The binder covers a mixed surface of strands and loops, with helix at its edges, on the gamma-glutamylcyclotransferase AIG2-like domain-containing protein of Aminobacterium mobile. Every structure and effect on binding described here is computed, not measured.

Target sequence: MIVYFAYGSNLDKEQMQNRCPSSCFLCKALLENYKLAFTRKSTKRGGGVADIVESVGSRVWGVVYQLDERELELLDKREGYDPNRKKNMEKNCYIRKELTVCMDGYERKQIMAYAYQVQEPSSSHIPPSRKYLNQIISAAEFWGIDPEYIEELKSISVSCD

Starting binder, an 81-residue miniprotein: NIDYKNVTLEEAKKVLEEIKEQIKELKEKGFSNTEIAKKLEYHIALITNFAARNTGKEADKLIKEFEKVMEEELGFKLPIR

Computed backbone of the complex, before any changes:
């Protein structure tokens, strides 16, 4: 069994269950000194997709799931990460990292979790589609994520249509 | 909106005993560790949220016992620090 921190569309429990049937919610979690950003264009999503970028004093809210370690390969494939790739690393969409997150908020117990970060991030904001951003916002509301953070999500510039 | 209930130390102890009992029963019925974890998702989340929110000697003892049960019975190591 492995621990996974989701901050993008995998906050959507139904989507997460469909991708990784073994996934179980453990807790809300806070990633300190990162900010949420939209740094990679996705043709499938019709806009920018979520990323986490180091930013002192910023934070990213998400949730921690438990899932079967055999499903890690499914998650990697979904994220466009090839763990066996030795050359042409730029072909990865995301890369898997191990991050420490605060369980349920600031100054609480910490847990080590896998997370995905864009391999080749844009330095400029790539607007997400309204549908994609709304999926993230609705999922954050479902989990009862911090209202101030949710208001920040609602202020993110989206692509037209 | 989903919000996991704040439980007392005494309530958390009862939840952990129920988890142990259910793991034993479900294993006897032939469920896999993954299936058992899924069936107990709510009870497990109550303990993980208790662990996040509570400190102290008795709370730490319960959390260590929970971590041991999860690892030994379900093969899940919780990397809580």
């Amino acid at each position: 069994m492995i621990v996974y921190f989701a901050y993008g569309s995998n906050l959507d429990k139904e989507q997460m269950q469909n991708r990784c049937p073994s996934s179980c919610f453990l807790c809300k979690a806070l990633l300190e000194n990162y900010k949420l950003a939209f740094t990679r264009k996705s043709t499938k999503r019709g806009g920018g997709v979520a990323d986490i970028v180091e930013s002192v004093g910023s934070r990213v809210w998400g949730v921690v799931y438990q899932l079967d370690e055999r499903e890690l390969e499914l998650l990697d494939k979904r994220e466009g990460y090839d763990p066996n790739r030795k050359k042409n690393m730029e072909k990865n969409c995301y890369i898997r990292k191990e991050l420490t997150v605060c369980m349920d908020g600031y100054e609480r117990k910490q847990i080590m979790a896998y997370a995905y970060q864009v391999q080749e991030p844009s330095s400029s904001h790539i607007p997400p589609s309204r549908k994609y951003l709304n999926q993230i916002i609705s999922a954050a509301e479902f989990w009862g994520i911090d209202p101030e953070y949710i208001e920040e999500l609602k202020s993110i510039s989206v692509s037209c249509d | 909106n989903i919000d996991y209930k704040n439980v007392t130390l005494e309530e958390a102890k009862k939840v952990l005993e129920e988890i142990k009992e259910q793991i034993k029963e479900l294993k006897e019925k032939g469920f896999s560790n993954t299936e058992i974890a899924k069936k107990l998702e709510y009870h497990i989340a109550l303990i993980t949220n208790f662990a996040a929110r509570n400190t102290g000697k008795e709370a730490d003892k319960l959390i260590k016992e929970f971590e041991k049960v999860m690892e030994e019975e379900l093969g899940f190591k919780l990397p809580i620090r």

The binder's second helix lies across target residues S22 to L26 and reaches toward M103 and K109. Each round changes the incumbent, the best design so far.

What happens to binding with I63K and I80K? In the binder, third-helix I63 grazes target K109, while loop residue I80 rests against target M103 and K109. Predicted binding gets much weaker. The pose shifts, K63 finds no steady partner, and K80 only brushes target K109. Losing hydrophobic contact and adding positive charge near a lysine could both contribute.

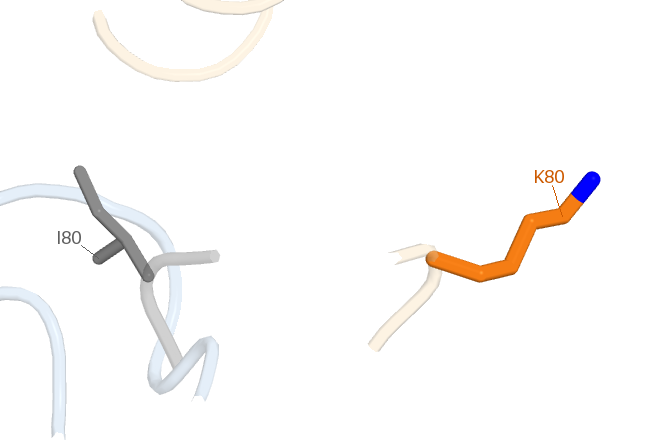
I80K, with the old binder laid onto the new pose and no target residue near enough to draw; close-ups show old side chains gray, new ones orange and target residues blue. In every panel, a dashed line is a polar contact in that particular model; the text follows the consensus of the predictions, so the two can differ.

Would K38W with E41D make the binder hold on any differently? Both second-helix residues touch target C24. K38 also hydrogen-bonds to the target's S23 backbone, and E41 to its F25 backbone, while forming a salt bridge with target K13. Yes, far more weakly, by prediction. No reliable pose emerges. Tryptophan may be too bulky, or aspartate too short to reach glutamate's partners.

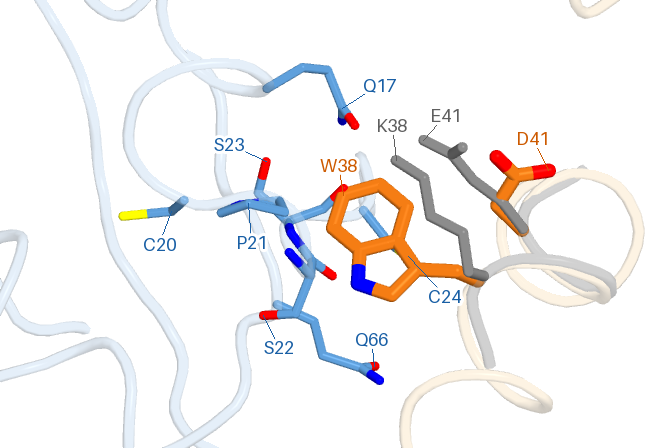
K38W and E41D laid onto the earlier pose, near target Q17, C20 to C24 and Q66.

Does A45L with R53A gain or lose affinity? On the second helix, A45 sits against target F25, and R53 forms a salt bridge with target D104. It loses a great deal of predicted affinity, and the binder cannot be placed with confidence. Crowding by leucine and removal of the charge pair are both plausible causes.

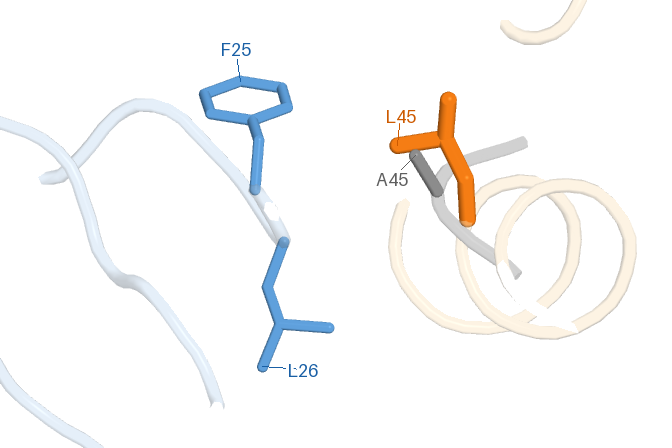
A45L beside target F25 and L26.

If the binder carried T48M, would binding get stronger? T48, on the second helix, touches target L26 and hydrogen-bonds to its backbone. Yes, it is predicted to strengthen, and this becomes the incumbent. M48 reaches target L26, C27 and M103, while binder A52 gains backbone hydrogen bonds to target Y106 and E107. A longer nonpolar side chain seems to fill this hydrophobic patch well enough to outweigh some lost hydrogen bonds.

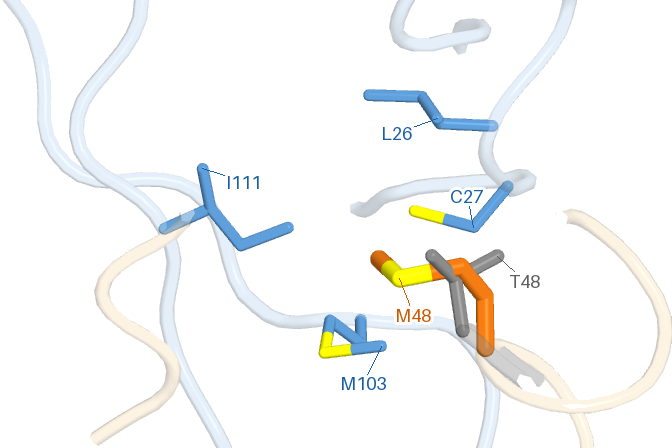
T48M among target L26, C27, M103 and I111.

What is the outcome of A37P? This second-helix alanine only skims target M1, C24 and Q66. The prediction shows no meaningful shift, so the incumbent stays. Proline still skims target C24 and Q66, and neighboring binder residues trade partners. Proline often disrupts helices, but may be tolerated this near the start of one.

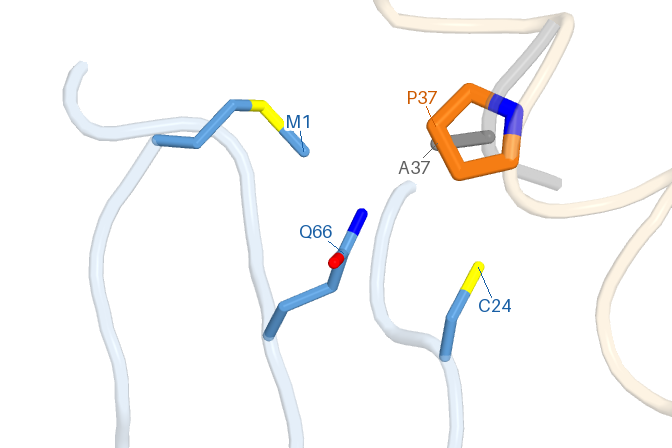
A37P near target M1, C24 and Q66.

Is Y4F with A45L neutral for binding? Binder loop residue Y4 and helical A45 both lean on target F25. No, it is predicted to be highly detrimental, leaving no dependable pose. A45L has now appeared in two such pairs, which suggests crowding at target F25 without isolating the cause.

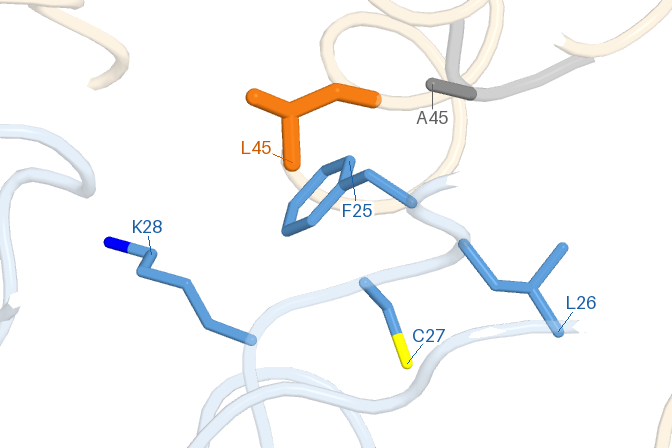
A45L beside target F25, L26, C27 and K28.

What happens if we go with A45G, removing the methyl group that meets target F25? Modelled binding gets much weaker. G45 loses that contact and merely grazes target L26, and binder A52 loses its backbone bonds to the target. Alanine probably provides a close fit while supporting the helix better than flexible glycine.

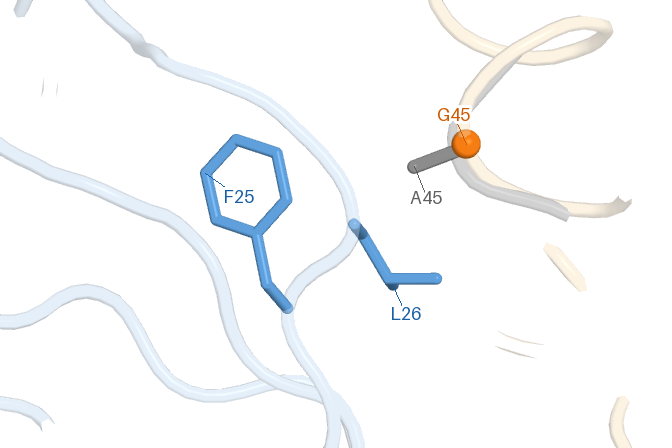
A45G beside target F25 and L26.

Would N1R with N54R alter binding? In the binder's loops, N1 brushes target F142 and G144, and N54 hydrogen-bonds through its backbone to target K109. Yes, it is expected to weaken. R1 remains peripheral and R54 keeps its bond, but binder A52 loses its link to target Y106. The contacts don't reveal which arginine is responsible.

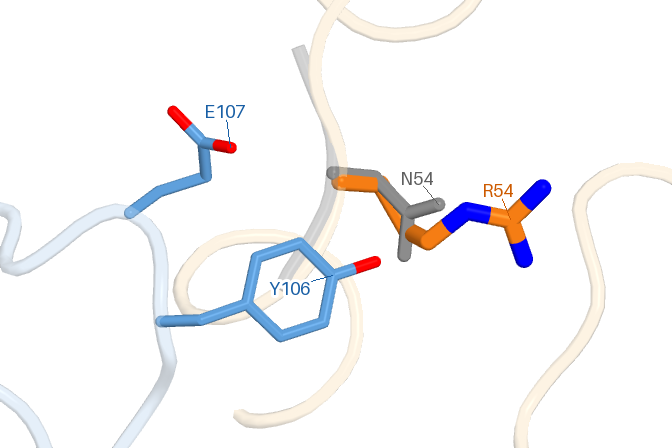
N54R near target Y106 and E107.

Does I44K gain or lose affinity? I44, on the second helix, makes only slight contact with target L26. Predicted affinity falls sharply, and no convincing pose remains. A charge may be costly beside this hydrophobic patch, or isoleucine may support the binder's own fold.

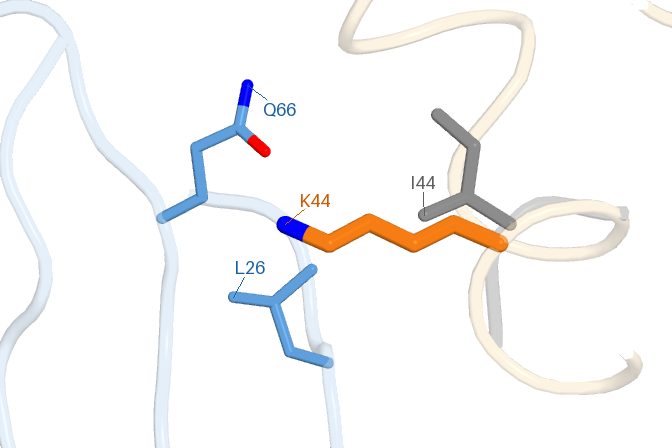
I44K laid onto the earlier pose, near target L26 and Q66.

With K38I and P79R, would binding get stronger? Binder K38 touches target C24 and bonds to the S23 backbone, while loop residue P79 skims target Q110 and I111. Yes, the prediction improves, and both changes enter the incumbent. I38 nestles against target S22 and C24, whereas R79 stays as marginal as proline was. Compact hydrophobic packing at position 38 is a plausible reason, though neither change is tested alone.

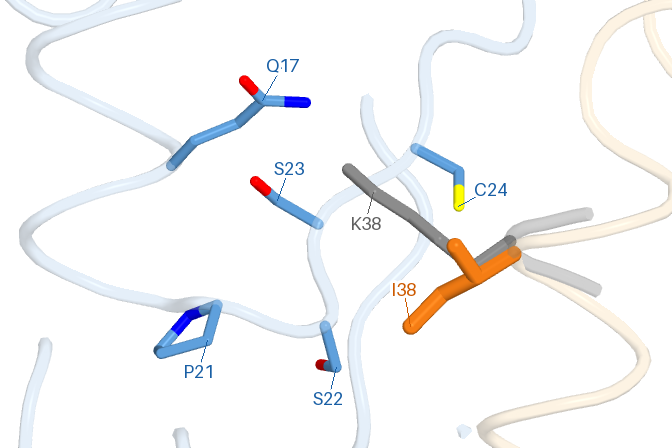
K38I near target Q17 and P21 to C24.

What is the outcome of N6L with R53F? Binder loop residue N6 grazes target Y106. R53 now holds target D104 by a salt bridge and a bond to its backbone, and lies against target G105 and Y106. The result is a large predicted reduction. L6 has no steady contact, and F53 touches target D104 and R108 without those polar links. Binder A52 also loses its backbone bonds, suggesting that arginine helps secure this target loop.

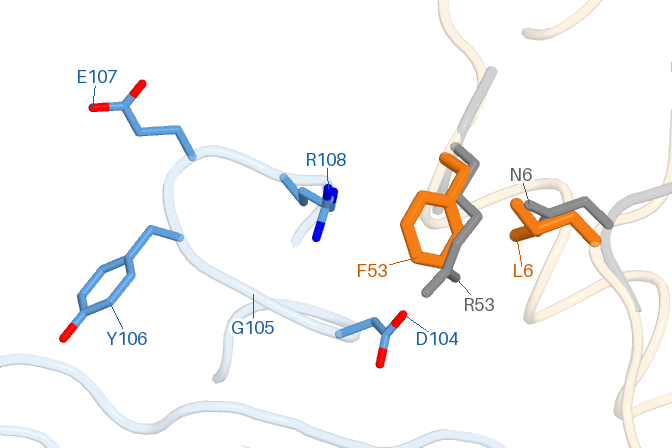
R53F and N6L, with target D104 to R108.

Is I63L neutral, given that binder I63 only brushes target K109? No, it is computed to be detrimental. Leucine brushes the same residue, so the contacts don't explain the loss. Isoleucine's shape may matter within the binder itself.

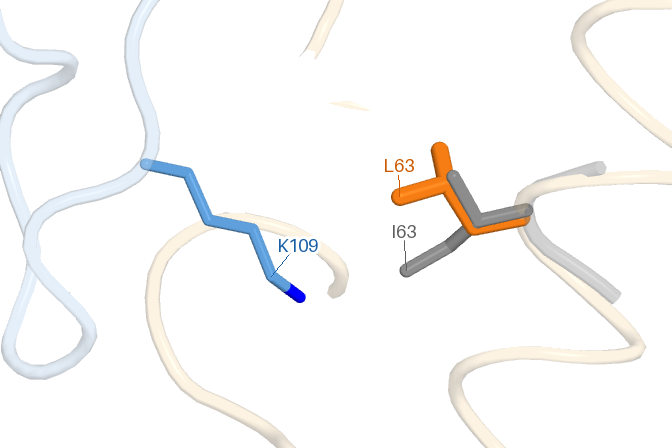
I63L near target K109.

What happens with F76Y? Binder loop residue F76 lies against target M1, V3, L26 and Q66. Predicted binding is roughly unchanged, and the incumbent stays. Y76 keeps only target M1 and Q66, but binder G75 and K77 gain backbone hydrogen bonds to target M1, perhaps compensating.

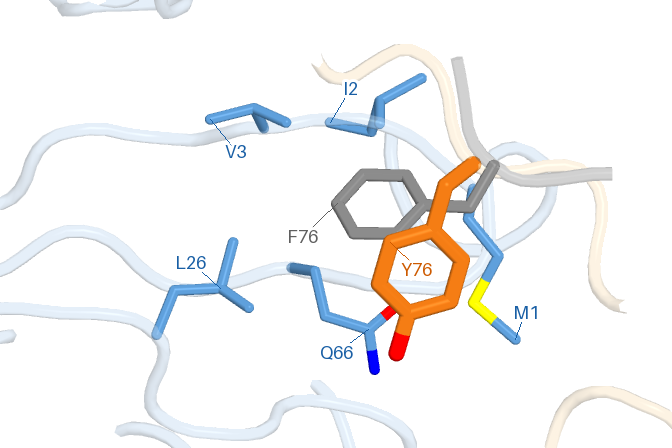
F76Y among target M1, I2, V3, L26 and Q66.

Would Y4F with A52T bind any differently? Binder Y4 rests on target F25. A52, at the end of the second helix, touches target M103 and pairs its backbone with target Y106 and E107. Yes, much more weakly in the model. F4 keeps its contact, while T52 touches target M103, D104 and Y106 but loses both backbone bonds. Threonine's branch may hold the target loop away, although Y4F could contribute.

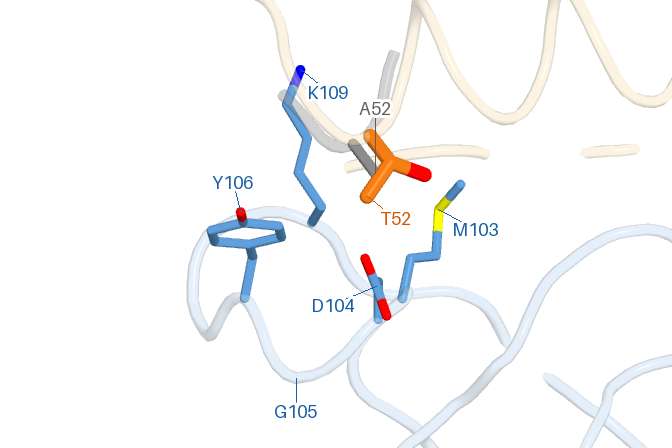
A52T beside target M103 to Y106 and K109.

Does F76V gain or lose affinity, replacing the binder ring that meets target M1, V3, L26 and Q66? It gains predicted affinity and becomes the incumbent. V76 touches only target M1, and binder G75 gains a backbone bond to that residue. Tyrosine allows this bond too without improving the outcome, so the bond alone is not the explanation. A smaller side chain may let the loop settle more easily.

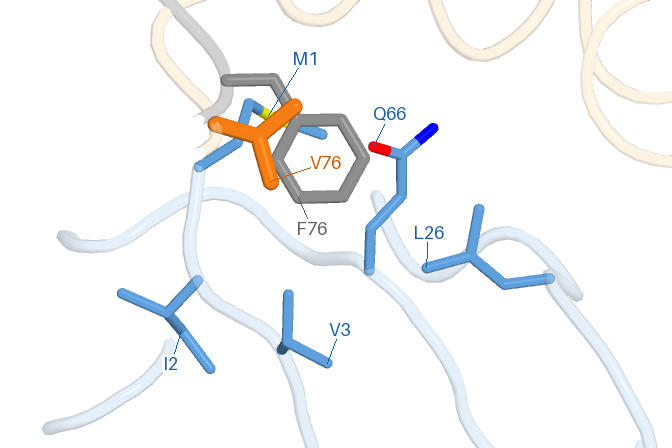
F76V near target M1, I2, V3, L26 and Q66.

If the binder carried L74I and V76E, would binding strengthen? Third-helix L74 skims target M1, and V76 rests against it. No, it is predicted to weaken greatly, with no trustworthy pose. Glutamate may suit this nonpolar contact poorly, or the branched isoleucine may disturb the helix.

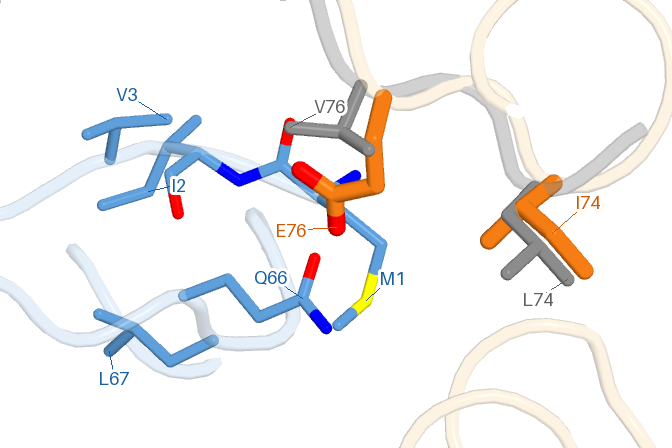
V76E and L74I laid onto the earlier pose, near target M1, I2, V3, Q66 and L67.

What is the outcome of A52L with T55K? Binder A52 touches target M103 and bonds to the Y106 and E107 backbone, while loop residue T55 lies against target E107. Predicted binding drops steeply, and the pose becomes uncertain. As with threonine, extra bulk at position 52 may obstruct backbone pairing, but T55K's share is unknown.

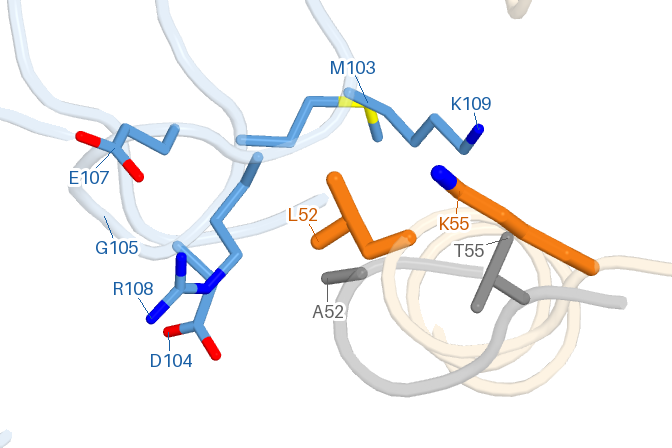
A52L and T55K near target M103 to G105 and E107 to K109.

The best design overall carries K38I, T48M, F76V and P79R, and its predicted binding is far better than the starting binder's, with a confidently modelled interface.

Final binder: NIDYKNVTLEEAKKVLEEIKEQIKELKEKGFSNTEIAIKLEYHIALIMNFAARNTGKEADKLIKEFEKVMEEELGVKLRIR

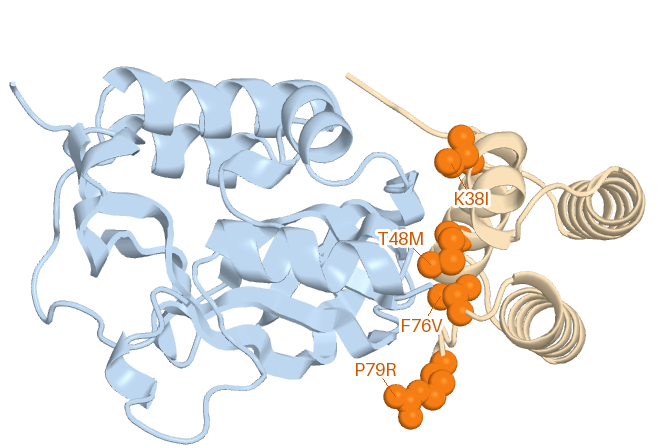
The final complex, with the target pale blue, the binder pale orange and side chains that differ from the start as orange spheres.

For this target, the predictions favor a closely fitted second helix, with alanine at binder position 45 against target F25 and methionine at 48 across target L26 and M103. They favor valine over an aromatic ring at binder position 76, and keeping isoleucine at 44 and 63 despite their slight contacts.

On evidence from paired changes, they also favor a compact hydrophobe at binder position 38, alanine at 52 and isoleucine at 80, together with two salt bridges: binder E41 to target K13, and binder R53 to target D104. They disfavor glycine at binder position 45 and lysine at 44, and, less certainly, added bulk at 45 or 52 and charge at 76 or 80.